Interviewer: What is the target?

Designer: A NIPSNAP family protein from a Chloroflexota bacterium, possibly just one domain of it.

Interviewer: Here are the sequences.

Target: MIYELRIYEAAPGKMPALHARFRDHTMRIFGNHGMEVVGFWTYAHGGWSDQLVYIMRFDSMEDRAAKWAAFAADEEWREVVTESQRDGSLTTRIRSDILAATDYSPMQ

Starting binder, an 88-residue miniprotein: HRLSASEVVEAAETAISLAEKVGDNPELTRQAKEAARAVRRYREARGEEGEDDEEDEEDEEGSEELQELRRQFIYLTQVLVDYVVNRL

Co-folded model of the target and the binder:
Amino acid sequence: MIYELRIYEAAPGKMPALHARFRDHTMRIFGNHGMEVVGFWTYAHGGWSDQLVYIMRFDSMEDRAAKWAAFAADEEWREVVTESQRDGSLTTRIRSDILAATDYSPMQ
Amino acid sequence: HRLSASEVVEAAETAISLAEKVGDNPELTRQAKEAARAVRRYREARGEEGEDDEEDEEDEEGSEELQELRRQFIYLTQVLVDYVVNRL
């Protein structure tokens, strides 16, 4: 198993719209592609107030590659992006890190 | 864990097609061309070894052409994720 840590930095004033896109559209589309999300967070302390953090779980690098490619090609997702960004980008940058569990991690 | 040879081909073609539709990133275009060449080489090698040889999935997974295709697919998808997904 591998995990992917993703941190979105919202554009000024766009955190509510970013949350809405995930809540109303992205989570369902992730589900349609078998993309498992471990959780979503914002920083209660530290970090920046415009950051959305989530972790995904994949079986392997190939599983990840196939699922992201299919998601990126999804016509519903592409329409959601177009509509949600009519008035500008929702994000300024996105960080992605691939993590492997240690053998003592409770989450393997 | 690992996709079958046919699943890798299908997924790579999806990634290649999307990369070609995006069209405005030279690195993405270059990686899409490399992945397309890897698909072509794999198909040519499989055709030369015989048609409808689906029972030899283990032998095909060991081929240099399939290994290269898997590598190119992962590279293309990472560039695709960085350019398309990580900007949305």

Where is the site?

Designer: Mainly on the target's helical surface from Met61 to Ala73, which is rich in alanine and includes Glu62 and Trp68. Its strand residues Arg6 and Ile94 lie nearby. The binder approaches with its first and fourth helices and both ends. Every structure and binding outcome here is computed, not measured.

Interviewer: Binder Thr14 grazes target Ala69, Ala70 and Ala73. Binder Leu88 rests on target Val81, its backbone hydrogen-bonding to target Arg21. In your opinion, do Thr14→Ile and Leu88→Gln push affinity up or down?

Designer: Up, in the prediction, so this variant becomes the incumbent, the best design so far and the base for further mutations. Ile14 still only grazes those alanines. Gln88 keeps the old contacts, packs against target Trp77 and hydrogen-bonds to target Gln85. A side chain that both packs and bonds may suit this spot, but either mutation could be responsible.

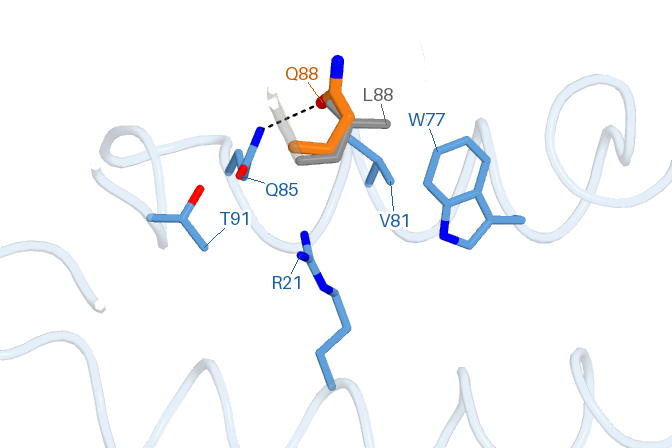
Leu88→Gln near target Arg21, Trp77, Val81 and Gln85, with the old side chain gray, the new one orange and target residues blue. The close-ups each come from a single predicted structure, whose polar contacts are dashed; some don't hold up in repeat predictions, and the text doesn't count them.

Interviewer: Binder Val85 sits against target Trp68 and Ala72. Would Val85→Gly bind any differently from the incumbent?

Designer: Yes, far more weakly, the model says. Gly85 merely brushes target Arg6 and Ile94, and binder Asn86 loses its hold on both, although Gln88 gains a hydrogen bond to target Trp77. Glycine probably leaves the tryptophan uncovered and loosens the helix end.

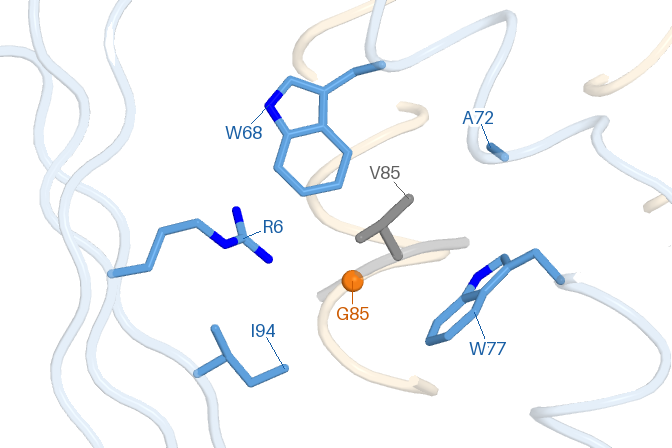
Val85→Gly near target Arg6, Trp68, Ala72 and Ile94.

Interviewer: Binder Ile74, in the fourth helix, leans on target Glu62. With Ile74→Val, would binding get stronger?

Designer: Yes, it is predicted to, and we have a new incumbent. Val74 touches target Met61 as well as Glu62. Binder Ile14 settles onto target Ala69, and Gln88 hydrogen-bonds to target Trp77. Shedding a carbon may let the helices seat better, even though binder Lys21 now lies near the similarly charged target Arg78.

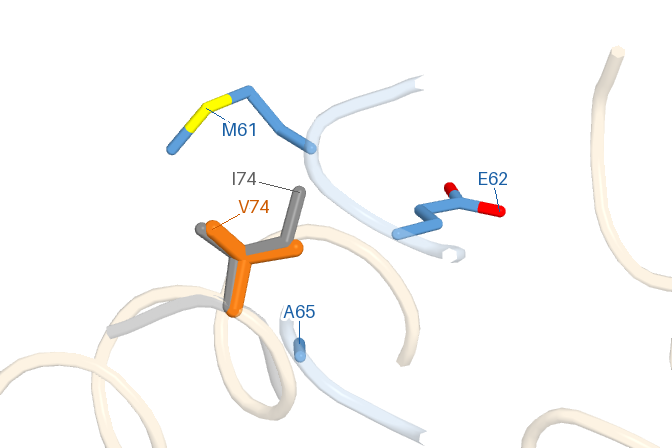
Ile74→Val near target Met61, Glu62 and Ala65.

Interviewer: Binder Leu18 covers target Ala72 and Ala73, binder Arg2 skims target Glu62, and binder Thr29 and Val39 make no lasting contact. Which direction does affinity move with Arg2→Ser, Leu18→Val, Thr29→Gln and Val39→Ile?

Designer: Upward, as modelled, and all four join the incumbent. Val18 covers the same alanines and the other positions touch nothing new, so the contacts don't explain the gain.

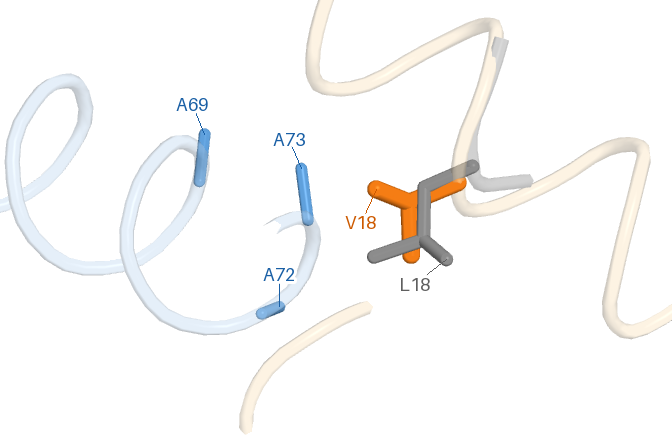
Leu18→Val near target Ala69, Ala72 and Ala73.

Interviewer: Binder Val81 and Val85 both press on target Trp68. Binder Phe73 lies over target Glu62, Ala65 and Ala66, while binder Glu51 is off the interface. What's the verdict on Glu51→Leu, Phe73→Leu, Val81→Pro and Val85→Ile?

Designer: Unfavourable, with much weaker predicted binding and no reliable placement on the target. Proline is a natural suspect because it breaks a helix's backbone hydrogen bonding, but the other mutations may contribute.

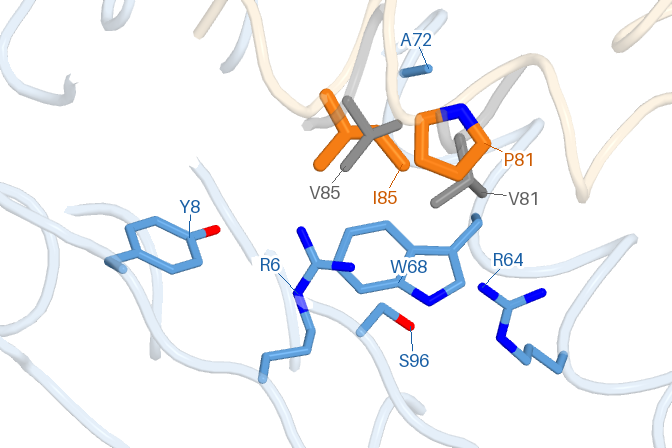
Val85→Ile and Val81→Pro near target Arg6, Arg64, Trp68 and Ala72.

Interviewer: Binder Lys21 is near target Arg78, and binder Thr77 rests on target Ala65. Is the variant with Lys21→Tyr and Thr77→Phe a stronger binder?

Designer: No, it is expected to be far weaker, and no convincing complex forms. Threonine against alanine suggests a close approach with little room for a ring, though I can't separate the two mutations.

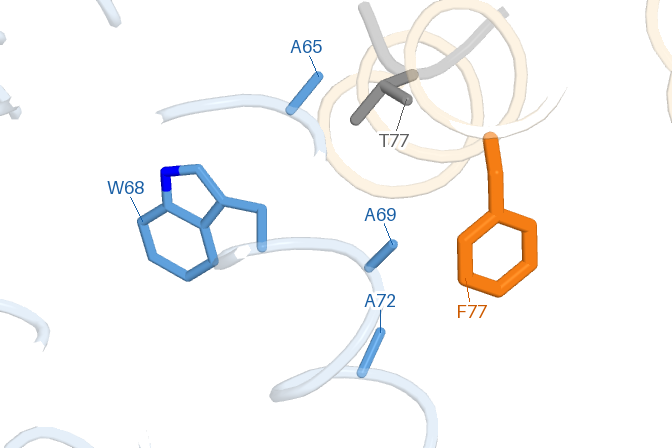
Thr77→Phe near target Ala65, Trp68, Ala69 and Ala72.

Interviewer: Binder His1 makes a backbone hydrogen bond to target Ser60, and Lys21 still neighbours target Arg78. Binder Asn86 bonds to target Arg6 and Ser96 and touches Ile94, while binder Gln88 engages target Arg21, Trp77 and Val81. Would you say His1→Gln, Lys21→Val, Asn86→Leu and Gln88→Glu push affinity up or down?

Designer: Down sharply, by the prediction. Gln1 loses the backbone bond, Val21 touches nothing, and Leu86 packs on target Ile94 and Ser96 without hydrogen-bonding. Glu88 trades the old contacts for a salt bridge to target Arg78 and a backbone bond to target Gln85. Swapping a repulsion for an attraction apparently can't repay the lost bonds.

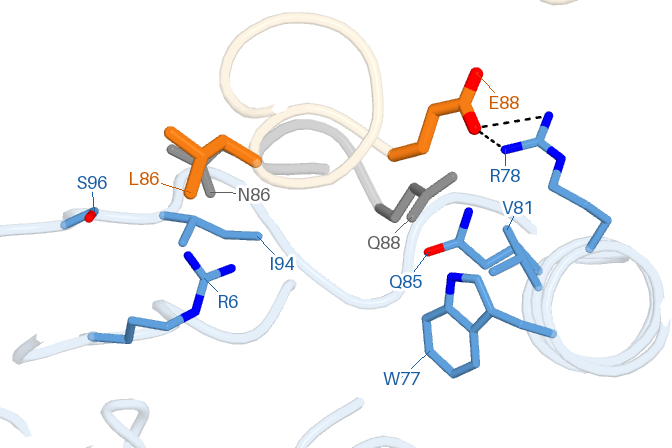
Gln88→Glu and Asn86→Leu near target Arg6, Trp77, Arg78, Gln85, Ile94 and Ser96.

Interviewer: Binder Glu13 and Ser17, in the first helix, have no consistent target partner. Would Glu13→Tyr with Ser17→Gly change binding?

Designer: No, the modelled binding is essentially the same, so the incumbent stays. Neither new residue engages the target, which probably explains the tolerance.

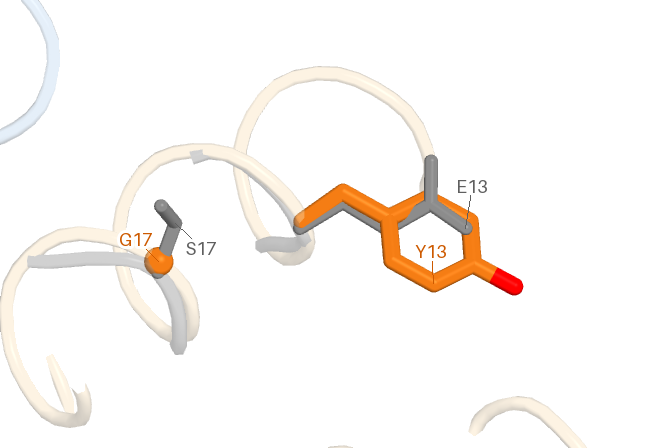
Glu13→Tyr and Ser17→Gly, with no target residue close enough to draw.

Interviewer: Binder Ala38 is away from the target, and binder Val81 contacts target Trp68. If the binder carried Ala38→Ser and Val81→Ala, would binding strengthen?

Designer: No, it is predicted to weaken greatly, with no dependable docking position. Alanine may be too short to cover the tryptophan, but this pair alone can't clear Ser38.

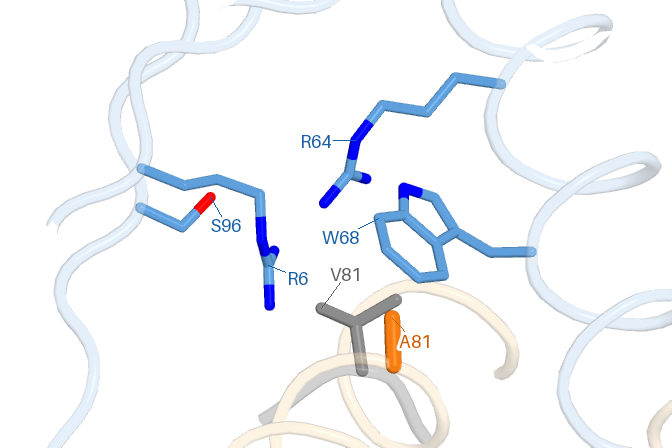
Val81→Ala near target Arg6, Arg64, Trp68 and Ser96.

Interviewer: Binder Glu10 makes no stable contact with the target. Which way does affinity move with Glu10→Lys?

Designer: Computed affinity stays about where it is, and the incumbent stands. Lys10 finds no partner either, so its charge seems unimportant. Binder His1 loses its bond to target Ser60, suggesting that bond is dispensable.

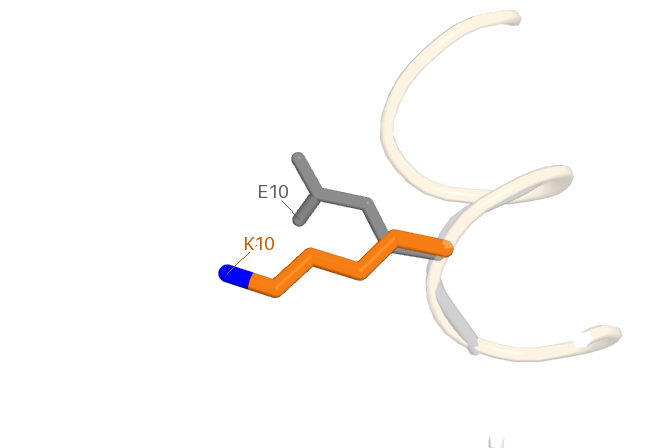
Glu10→Lys, with no target residue within drawing range.

Interviewer: Binder Leu3 and Arg70 both pack against target Glu62, adding a backbone hydrogen bond and a salt bridge respectively. Binder Ile14 meets target Ala69, and binder Leu80 skims target Ala72. Your verdict on Leu3→Ile, Ile14→Pro, Arg70→Met and Leu80→Met?

Designer: Strongly unfavourable for predicted binding. Ile3 keeps the packing but loses the bond, Met70 hardly reaches the glutamate, and Pro14 leaves the interface. Met80 gains target Ala69 and Ala72, but binder Val18 and Phe73 each lose a contact. The loosened grip on Glu62 and a proline in the first helix are both plausible causes.

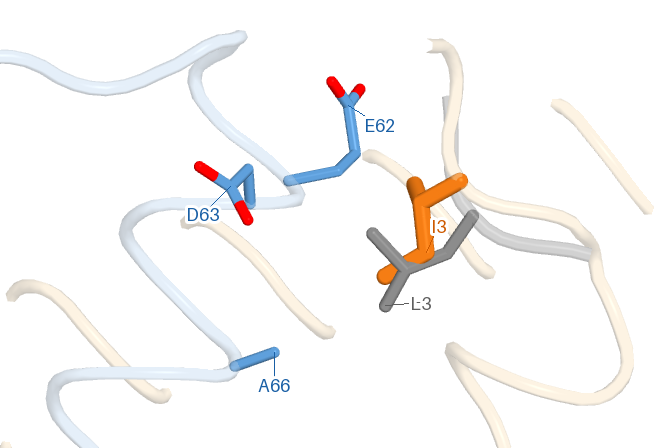
Leu3→Ile near target Glu62, Asp63 and Ala66.

Interviewer: Binder Phe73 covers target Glu62, Ala65 and Ala66. Binder Gln78 hydrogen-bonds to target Arg64, and Asn86 to target Arg6 and Ser96. Binder Arg87 brushes target Ile94. Do Phe73→Tyr, Gln78→Met, Asn86→Phe and Arg87→Glu make a stronger binder?

Designer: No, a much weaker one in the prediction, with no trustworthy bound arrangement. Methionine and phenylalanine can't reproduce the amides' hydrogen bonds, which may matter, though no mutation is isolated.

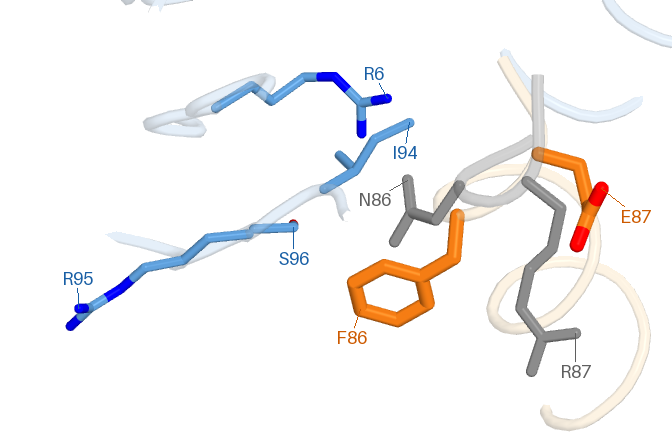
Asn86→Phe and Arg87→Glu near target Arg6, Ile94, Arg95 and Ser96.

Interviewer: Binder Leu3 holds target Glu62, binder Ile14 rests on target Ala69 with Ala15 just grazing it, and binder Asn86 bonds to target Arg6 and Ser96. What's your view of Leu3→Phe, Ile14→Lys, Ala15→Ser and Asn86→Asp: affinity up or down?

Designer: Well down, according to the model. Phe3 adds target Asp63 and Ala66, Ser15 changes little, and Asp86 forms a salt bridge with target Arg6 but loses Ser96. Lys14 loses contact, while binder Ala11 and Val18 slip off target Ala66 and Ala72. Perhaps the first helix shifts off the nonpolar patch, outweighing the additions.

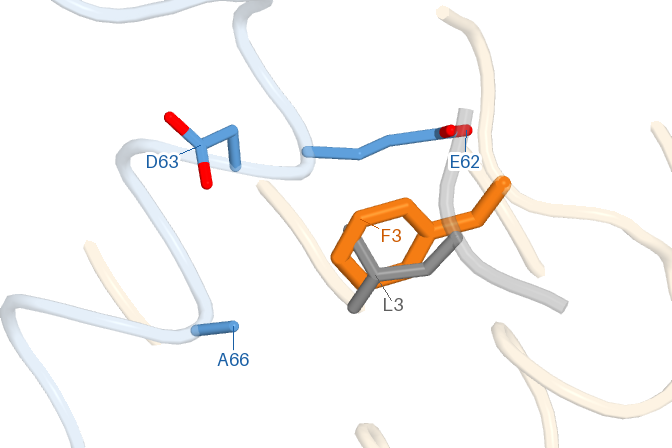
Leu3→Phe near target Glu62, Asp63 and Ala66.

Interviewer: Binder Val8 and Ala15 lightly touch target Glu62 and Ala69 respectively. Binder Val18 covers target Ala72 and Ala73, and binder Gln88 contacts target Arg21, Trp77 and Val81. Would Val8→Tyr, Ala15→Leu, Val18→Ala and Gln88→Phe alter binding?

Designer: Yes, it is expected to be far weaker, and the binder finds no credible placement. Bulk at 8 and 15 might prop the helix off the target, and phenylalanine lacks glutamine's polar group, but the cause is unresolved.

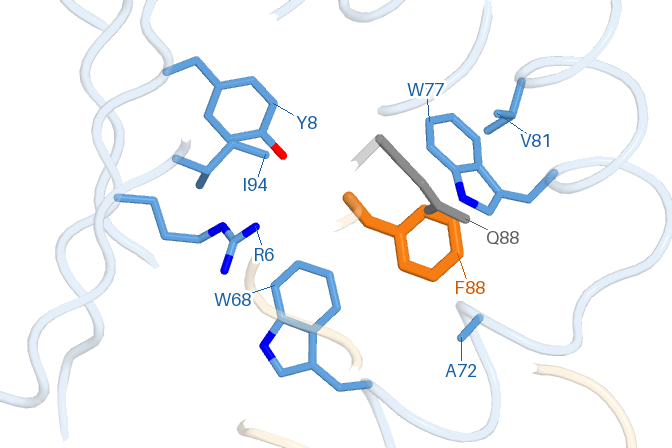
Gln88→Phe near target Trp68, Trp77, Val81 and Ile94.

Interviewer: Binder Lys21 sits near target Arg78, and binder Asp56 is off the interface. Would Lys21→Arg with Asp56→Glu strengthen binding?

Designer: No, predicted binding stays about level, so neither is kept. The binder's new arginine packs against target Arg78 but still carries a like charge, and Glu56 has no target contact. Preserving both charges presumably changes little.

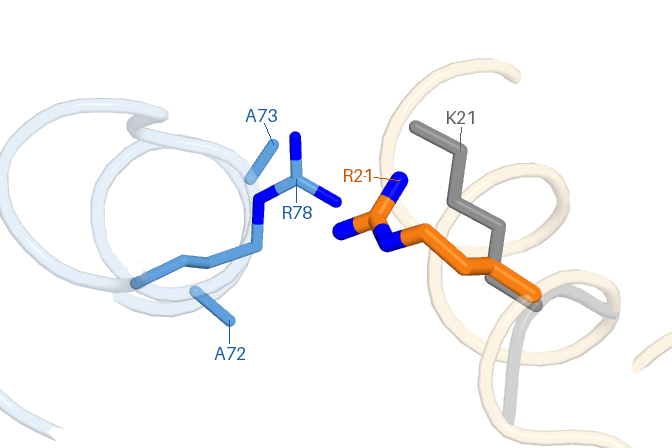
Lys21→Arg near target Ala72, Ala73 and Arg78.

Interviewer: Binder Val81 lies against target Trp68. Which direction does affinity take with Val81→Ala alone?

Designer: Steeply downward in the prediction, again without a reliable complex. So this mutation suffices without Ala38→Ser. Since alanine suits helices well, the likely loss is valine's branched, nonpolar surface against the tryptophan.

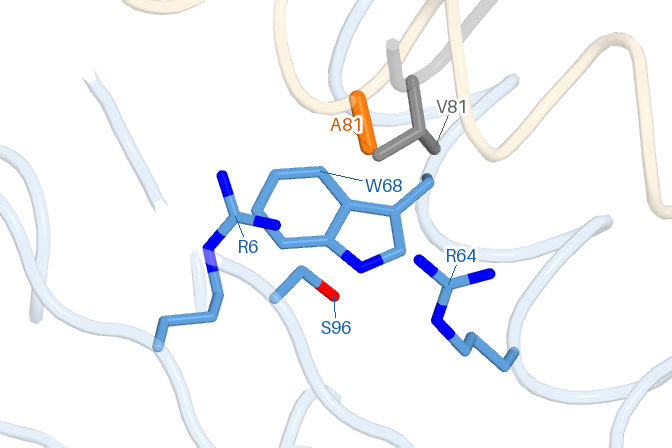
Val81→Ala alone, near target Arg6, Arg64, Trp68 and Ser96.

Interviewer: Binder Thr77 touches target Ala65, binder Gln78 bonds to target Arg64, binder Leu80 skims target Ala72, and binder Val85 meets target Trp68. What's the verdict on Thr77→Val, Gln78→Leu, Leu80→Ile and Val85→Ala?

Designer: Unfavourable, with a large predicted drop. Val77 keeps its contact, Leu78 exchanges the hydrogen bond for packing on target Met61, and Ile80 makes no contact. Ala85 leaves Trp68, and hydrogen bonds from binder His1, Asn86 and Gln88 disappear. That echoes Val85→Gly, though the blame may be shared here.

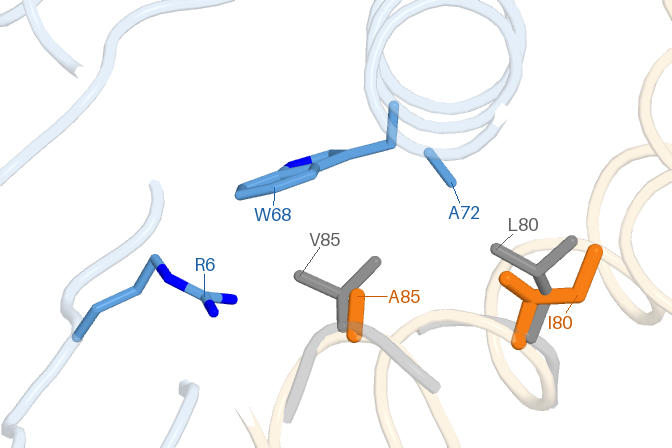
Val85→Ala and Leu80→Ile near target Arg6, Trp68 and Ala72.

Interviewer: Which design comes out best overall?

Designer: The one carrying Arg2→Ser, Thr14→Ile, Leu18→Val, Thr29→Gln, Val39→Ile, Ile74→Val and Leu88→Gln. Its predicted binding is far better than the starting binder's, and its interface is confidently modelled.

Final sequence: HSLSASEVVEAAEIAISVAEKVGDNPELQRQAKEAARAIRRYREARGEEGEDDEEDEEDEEGSEELQELRRQFVYLTQVLVDYVVNRQ

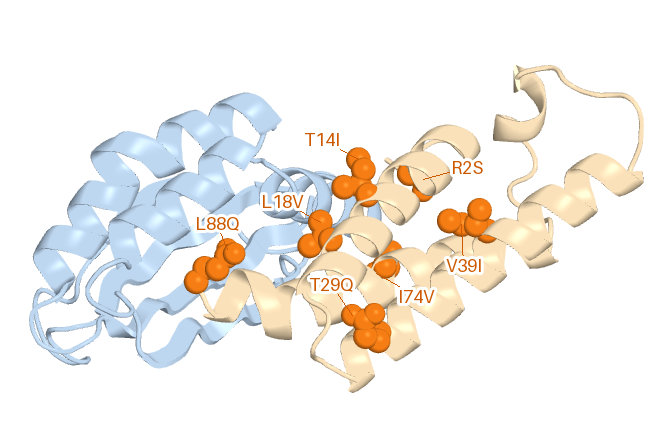
The final complex, with the target pale blue, the binder pale orange and side chains that differ from the start as orange spheres.

Interviewer: What does this target want from a binder?

Designer: Most clearly, the predictions favor valines at binder 81 and 85 against target Trp68, and valine over isoleucine at 74 against target Met61 and Glu62. They also favor nonpolar or small side chains over the target's alanines: binder Ala11, Ile14, Val18, Phe73 and Thr77.

Around that core, they favor binder Leu3 and Arg70 holding target Glu62, and neutral amides that can hydrogen-bond: binder Gln78 to target Arg64, Asn86 to target Arg6 and Ser96, and Gln88 to target Trp77. Binder positions 10, 13, 17 and 56 appear tolerant.

The firmest warning is against shrinking binder Val81 or Val85. Variants with several mutations also argue, less conclusively, against prolines in the contact helices, bulky groups where the helices approach closely, and giving up established hydrogen bonds for a new salt bridge or extra packing.